# Side-chain swaps in a minibinder against glucose-specific enzyme IIA

The target was the glucose-specific phosphotransferase enzyme IIA component from Actinomycetaceae: MSLQLLSPIPGTLRNLAELSDPVFAQEIMGPGFAIIPDEVDTLEILAPTAGTLSHQLPHACALTTPDGLNILIHAGIDTVQVKGEGFSALHQLGQQVAAGEPLITWDLRPARQAGYALDVVVIAMQPPQTLCELLTASGSRLDALVPCADVRRAPKSS

The starting design was a 63-residue minibinder: MSEKERNEAFIKYAREKVEEYASQEKISKEQYDELVDIVRELRKLPPSKEANEVFNFFVAHVV

Co-folded model of the target and the binder:
Amino acid sequence: MSLQLLSPIPGTLRNLAELSDPVFAQEIMGPGFAIIPDEVDTLEILAPTAGTLSHQLPHACALTTPDGLNILIHAGIDTVQVKGEGFSALHQLGQQVAAGEPLITWDLRPARQAGYALDVVVIAMQPPQTLCELLTASGSRLDALVPCADVRRAPKSS
Amino acid sequence: MSEKERNEAFIKYAREKVEEYASQEKISKEQYDELVDIVRELRKLPPSKEANEVFNFFVAHVV
């Protein structure tokens, strides 16, 4: 059984391996994908799947699916450094959200001004050995909410 | 020491290191690389609420 993840924003799909930050590129926190936003000043970051909001920061949040997948949505790279500037959370910890619901509003200008990458990164952090396969080629332009990745648990060794 | 006990000890160690370095105004490159190695090893463990808290704290203060 697999779970399809939706693109959380309109933009250009990328493999994590193509990102410059090794934390994401080496999948230190898990497999996933990134979307490079279009040239806009503001975004709504949408839930790539249904789940319970299990963690909330200004620049990131996590959803726990009914199957127990822990999905991180991380806005930008090194954007912890803007200390929340430009971000507004739309839900409270523990709320159930549907796929496609807005999670975070983001004014990109503070992070852009500071020189940080603006990729929105989606990672399956838990459980370990989760697999992620892109549903279309890296570099493809996607509208928001287009299915773009399959996430599944790796079978136990046999 | 059992595998469960080793895992719990590592999670405790990981939490302490992330909290220690995150409490500093700056994290050196060497400290950052150390945290990355810790998180890499932490992800290999069976899922747990305690391990998730360390991942979330790492996201909150490091990336």
């Amino acid at each position: 059984m697999s779970l399809q993840l939706l693109s959380p924003i309109p933009g250009t799909l990328r493999n994590l391996a193509e990102l410059s930050d090794p934390v994401f590129a080496q999948e230190i926190m898990g497999p996933g994908f990134a979307i490079i936003p279009d040239e806009v000043d503001t975004l709504e970051i949408l839930a790539p799947t249904a789940g319970t909001l299990s963690h909330q920061l200004p620049h990131a949040c996590a959803l726990t699916t009914p199957d127990g997948l822990n999905i991180l949505i991380h806005a930008g790279i090194d954007t912890v450094q803007v200390k929340g500037e430009g971000f507004s959370a739309l839900h409270q910890l523990g709320q159930q959200v549907a796929a496609g619901e807005p999670l975070i509003t983001w004014d990109l200008r503070p992070a852009r001004q500071a020189g940080y990458a603006l990729d929105v990164v989606v990672i399956a952090m838990q459980p370990p050995q989760t697999l992620c396969e892109l549903l279309t080629a890296s570099g493809s332009r996607l509208d928001a909410l287009v299915p773009c990745a399959d996430v599944r648990r790796a079978p136990k060794s046999s | 020491m059992s595998e469960k006990e080793r895992n719990e000890a590592f999670i405790k160690y990981a939490r302490e290191k992330v909290e220690e370095y995150a409490s500093q105004e700056k994290i050196s490159k060497e400290q950052y690389d150390e945290l990355v190695d810790i998180v890499r090893e932490l992800r290999k463990l069976p899922p747990s609420k305690e391990a998730n808290e360390v991942f979330n704290f790492f996201v909150a203060h490091v990336v």

The site on the target combined a short helix bearing P22, V23, F24 and Q26, a loop bearing I28 and M29, and a strand surface that included H55, L57, L72 and H74. Target loop residues D21, D78, Q126 and P127 also lined it. The binder faced this site with helix 2, helix 3, the loop between them and its C-terminus.

All structures and outcomes here were computed, and none was measured in an assay. Each variant was built from and compared with the best design so far, called the reference. Residues belong to the binder unless assigned to the target.

## A51S+F55M

It would seem that A51S+F55M left predicted affinity where it was. In helix 3, A51 had only grazed target Q126, and serine found no steady partner. F55 had rested against target Q126, whereas methionine lay against target M29, so one contact may have compensated for the other. The starting design remained the reference.

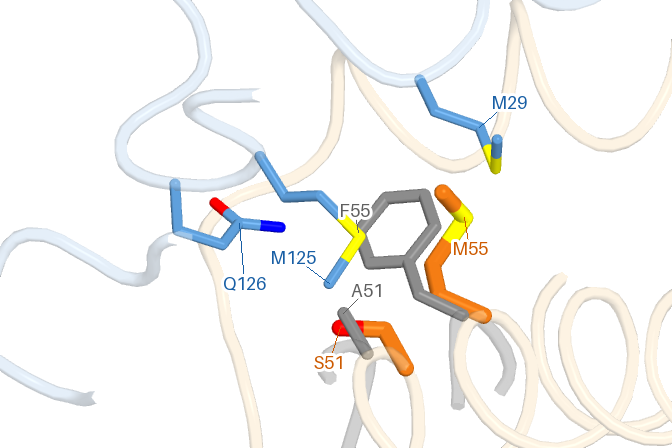
A51S+F55M is shown with old side chains in gray, new ones in orange, and target M29, M125 and Q126 in blue. The close-ups each come from a single predicted structure, whose polar contacts are dashed; the text counts only contacts that most of the models share.

## L45S

For L45S, the predicted outcome was no change in affinity. Leucine and serine both merely brushed target P128 from the connecting loop, which suggests that the hydrophobic side chain contributed little. R43 gained a hydrogen bond to the backbone of target P128, but the swap was not kept.

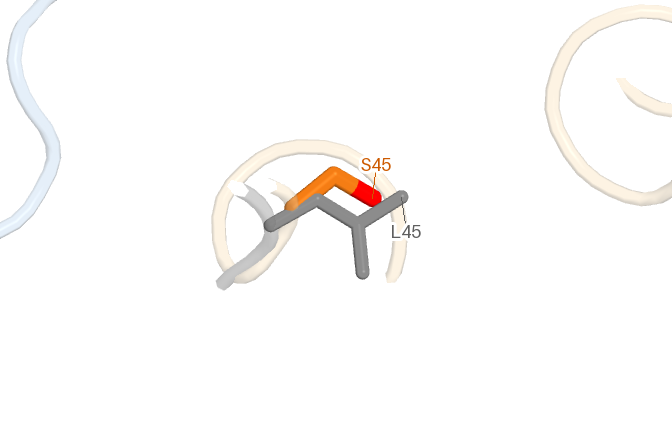
L45S is shown with no target residue near enough to draw.

## R43Y+V59Y

R43Y+V59Y was flagged as probably looser than the reference. R43 in helix 2 had hydrogen-bonded to the backbone of target M29, A124 and M125, while V59 in helix 3 had nestled against target M29, L57 and L72. The variant could not be placed reliably and was dropped. Lost hydrogen bonds or crowding by a ring could each have been responsible.

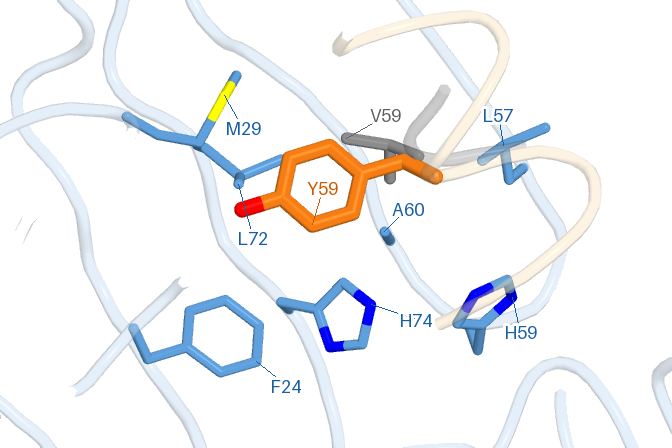
V59Y is shown among target F24, M29, L57, L72 and H74.

## L45M

The modelled binding outcome for L45M, compared with the reference, was a wash. Methionine, like leucine and serine, scarcely reached target P128, again suggesting a peripheral position. V63 picked up contacts with target F24, H74 and T79 without evident benefit, and leucine stayed.

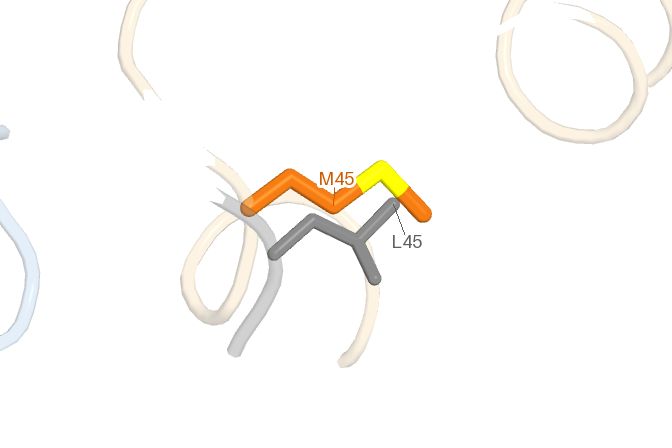
L45M is shown without target residues, none being close enough.

## V39M

V39M appeared to leave predicted affinity higher. Valine in helix 2 had leaned on target I28, yet methionine hardly touched it, so the direct contact did not explain the gain. Elsewhere, Y32 settled against target D21 and R43 against target I28, F55 moved from target Q126 to M29, and P47 left target P127. The longer, flexible side chain may have adjusted how the helices sat. This variant became the reference.

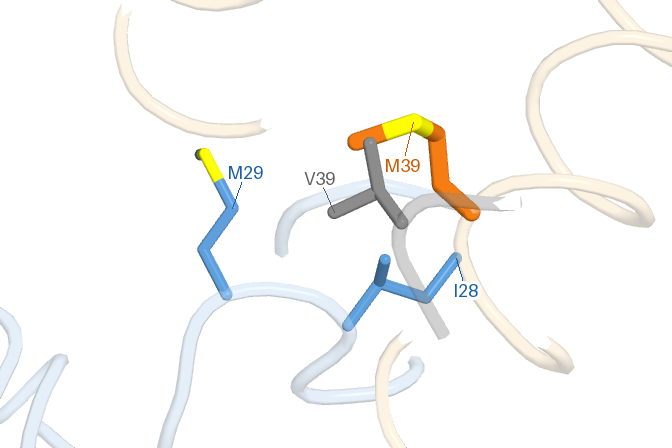
V39M is shown beside target I28 and M29.

## R40M

The prediction for R40M was a loss of affinity. Arginine in helix 2 had hydrogen-bonded to target Q26 and lain against target I28. Methionine touched both but made no hydrogen bond, and F55 lost contact with target M29. Nonpolar contact apparently could not replace arginine's polar tip, and R40 was retained.

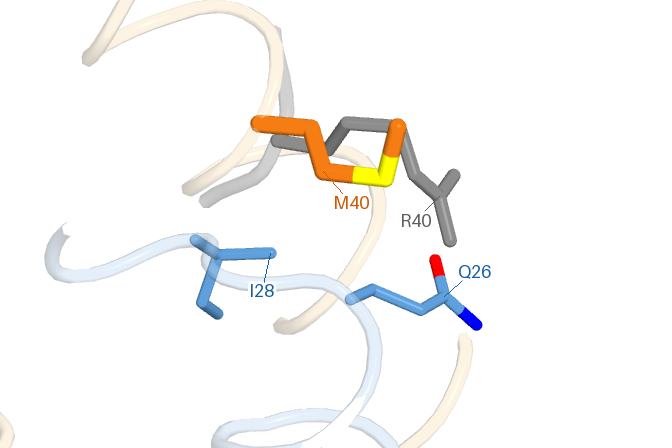
R40M is shown beside target Q26 and I28.

## R40Y+R43V

R40Y+R43V was marked as probably far looser than the reference. It removed both R40, which had bonded to target Q26, and R43, which had bonded to the backbone of target M29 and M125. No dependable binding arrangement emerged. Valine's side chain cannot donate a hydrogen bond and tyrosine is less flexible than arginine, but their shares of the loss could not be separated. Neither was kept.

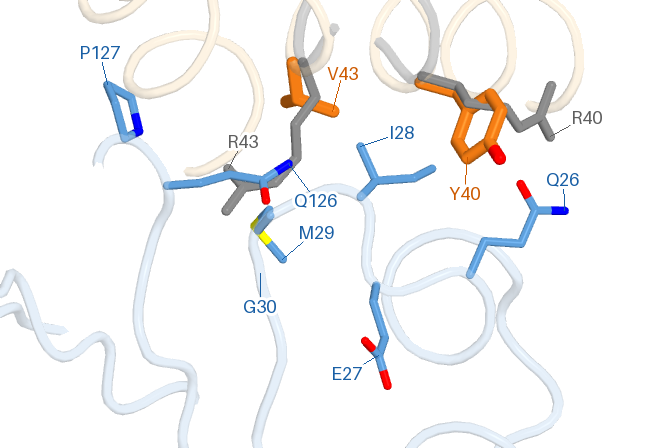
R40Y+R43V is shown with target Q26, I28, M29 and Q126.

## F55L

Against the reference, the computed binding outcome for F55L was a loss. Phenylalanine had spanned target M29 and M125, whereas leucine reached only the former. V59 also lost its contacts with target L57 and H59, and V63 its backbone hydrogen bond to target H74. Since methionine had been tolerated earlier alongside A51S, reach may have mattered more than aromaticity. F55 stayed.

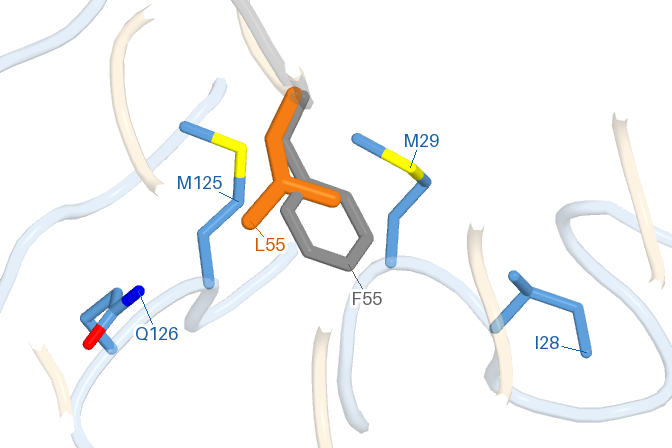
F55L is shown with target I28, M29, M125 and Q126.

## Y32N

It would seem that Y32N left predicted affinity much lower. The helix 2 tyrosine had hydrogen-bonded to target D21 while covering target D21, P22 and V23. With asparagine, the binder's placement became uncertain. The short amide probably could not supply both the ring's surface and the hydroxyl's reach, and the swap was discarded.

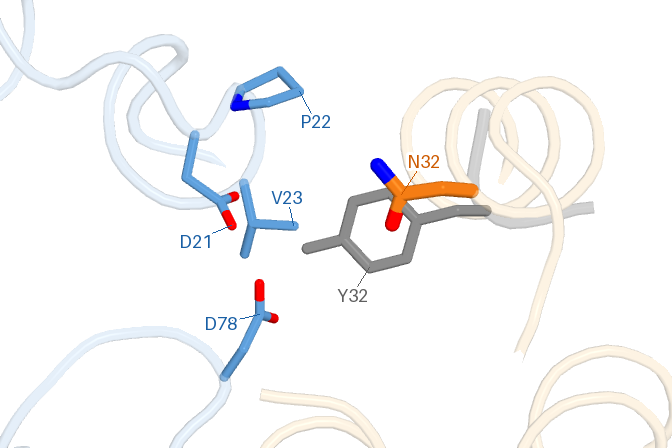
Y32N is shown near target D21, P22, V23 and D78.

## R43N

For R43N, the predicted outcome was a loss of affinity. Arginine had lain along target I28 and M29 and bonded to the backbone of target M29 and M125. Asparagine instead touched and hydrogen-bonded to target Q126. P47 slid from target P128 to P127, and V59 left target L57. The new bond apparently did not make up for arginine's longer reach, so R43 remained.

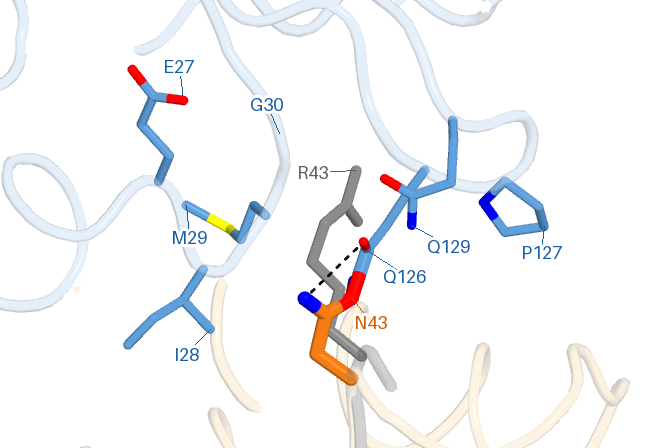
R43N is shown with target I28, M29, G30 and Q126.

## M39L+V63H

M39L+V63H was flagged as probably much looser than the reference. M39 had only skimmed target I28, but the terminal V63 had fitted against target V23, F24 and H74, with its backbone bonding to target H74, D78 and T79. The variant had no trustworthy placement and was set aside. Polar histidine may have suited that largely nonpolar patch poorly, although leucine could also have undone the benefit of M39.

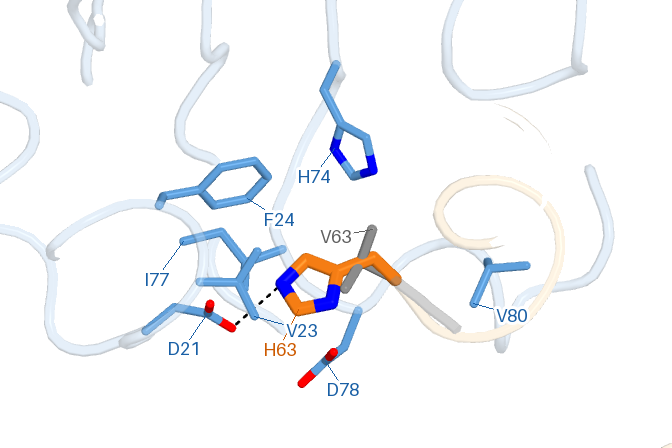
V63H is shown among target V23, F24, H74 and D78.

## N52T+V59F

The modelled binding outcome for N52T+V59F was a large loss relative to the reference. Position 52 in helix 3 stayed marginal, with threonine grazing target N70 as well as Q126. F59 kept valine's contacts with target M29 and L72, but met target F24 and H74 instead of L57. The binder shifted, bringing E3 and R6 onto target P128 and F10 onto target I28, while Y32 left target D21 and V23. The ring may have been too bulky for the original fit, though neither swap was tested alone. Both were dropped.

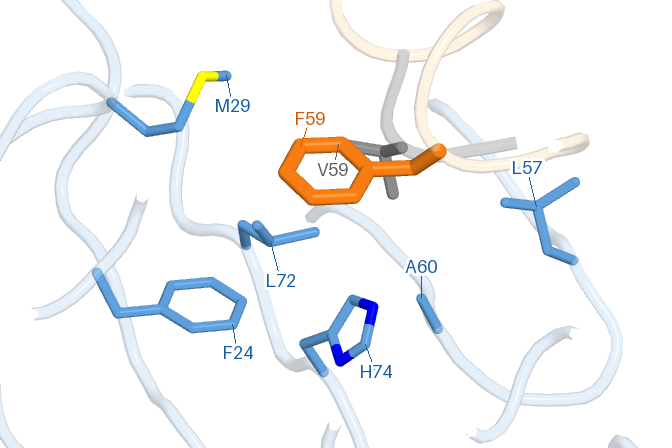
V59F is shown among target F24, M29, L57, L72 and H74.

## F58N+H61S

F58N+H61S appeared to leave predicted affinity far lower. In helix 3, F58 had bridged target V23 and M29, while H61 had barely reached target V80. The resulting complex was too uncertain to interpret. Removing a ring from those hydrophobic partners was a plausible cause, but H61S could not be excluded. The reference was unchanged.

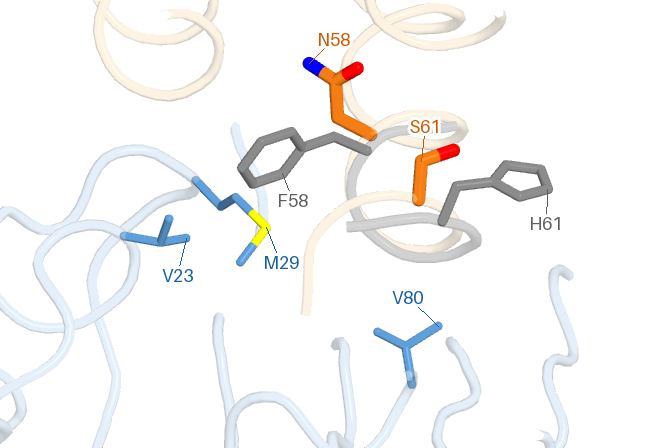
F58N+H61S is shown with target V23, M29 and V80.

## P47V+V63I

The prediction for P47V+V63I was a gain of affinity. Valine in the connecting loop touched target P128 as proline had. I63 preserved the contacts with target V23, F24 and H74 and the terminal backbone hydrogen bonds, while R43 lost its hold on target M29. These contacts did not explain the gain, which might have reflected a more flexible loop or fuller packing at the terminus. Both swaps entered the reference.

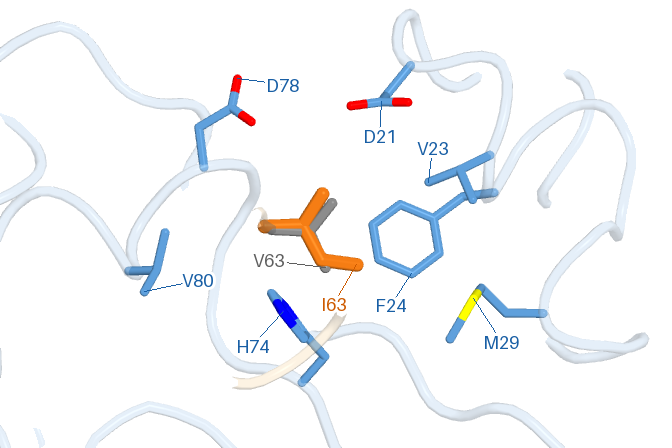
V63I is shown among target V23, F24, M29, H74 and D78.

## A60F

A60F was marked as probably tighter than the reference. Alanine in helix 3 had reached only target L57, whereas phenylalanine spread across target H55, L57, A60, C61 and L72. The ring probably buried strand surface that a methyl group had left uncovered. M39, R43 and V47 gained contacts with target M29, Q126 and P127, respectively. R40 and R43 stopped packing against target I28, and R43 lost its bond to target M125. The variant became the reference.

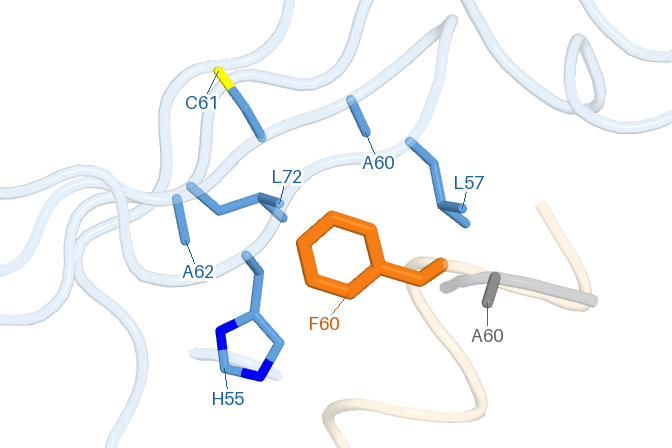
The binder's A60F is shown against target H55, L57, A60, C61 and L72.

## Y32H+V36I

Compared with the reference, the computed binding outcome for Y32H+V36I was a large loss. In helix 2, Y32 had touched and hydrogen-bonded to target D21, and V36 had rested on target P22. The variant could not be positioned with confidence and was not kept. The result echoed Y32N, suggesting a need for tyrosine's length, although added bulk at position 36 may have contributed.

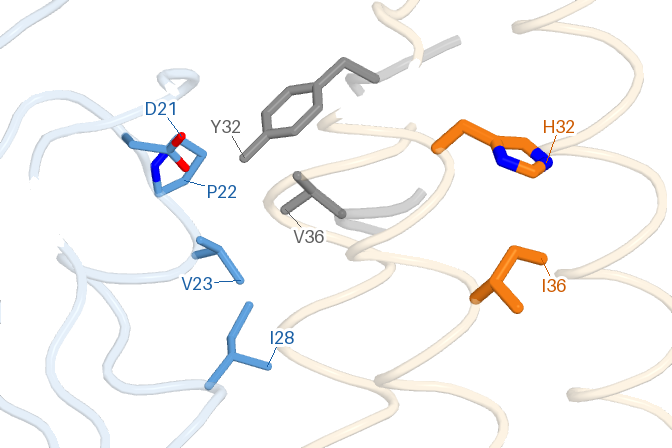
Y32H+V36I is laid onto the earlier design's pose beside target D21, P22, V23 and I28.

## N52L

It would seem that N52L left predicted affinity much lower. Asparagine and leucine both lay against target P127, so the local contact offered no explanation. Farther away, I63 gained contact with target M29 while M39 and F58 lost it, and V59 lost its backbone hydrogen bond to target H74. The swap may have disturbed the seating of helix 3, and N52 was retained.

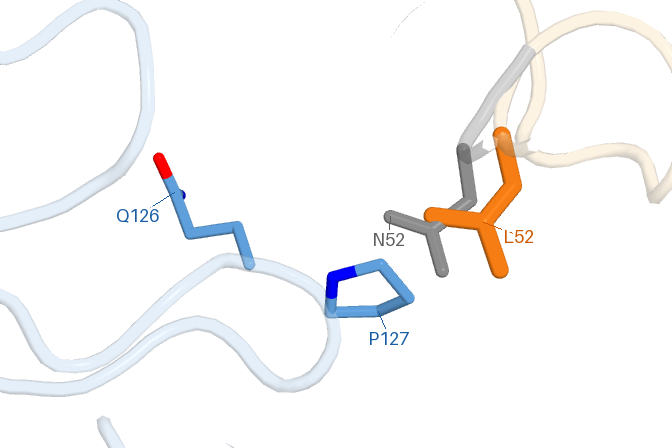
N52L is shown beside target Q126 and P127.

## V39M+P47V+A60F+V63I

The best design combined these swaps, had a confidently modelled interface, and was predicted to bind far better than the start: MSEKERNEAFIKYAREKVEEYASQEKISKEQYDELVDIMRELRKLPVSKEANEVFNFFVFHVI

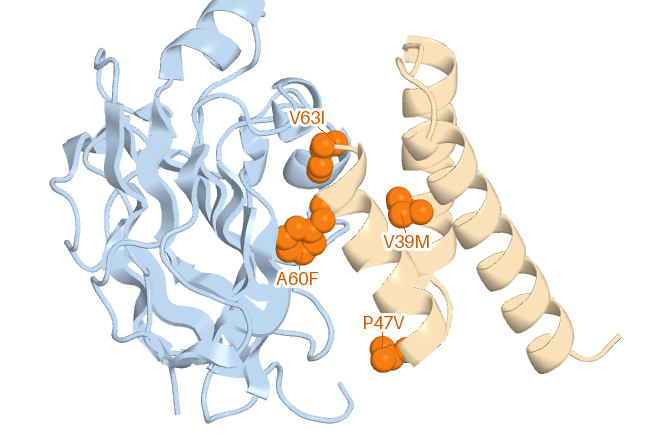
The final complex is shown with the target in pale blue, the binder in pale orange, and the side chains of V39M+P47V+A60F+V63I as orange spheres.

The predictions favored a hydrophobic face on helix 3, with each side chain sized to its place. F55 and F58 covered target M29, compact V59 fitted beside target L72, aromatic F60 spread over the target's strands, and the terminal I63 met target F24. Methionine was preferred to valine at position 39, while V47 and I63 were supported only as a pair.

They also favored long hydrogen-bond donors on helix 2: Y32 for target D21, R40 for target Q26, and R43 for the target's backbone. Position 45 tolerated both substitutes tried. The changes to avoid were shortening Y32 or R43, removing the polar tip of R40, and placing leucine at 52 or 55. On the weaker evidence of paired swaps, the predictions also disfavored a ring at 59 and polar side chains at 58 or 63.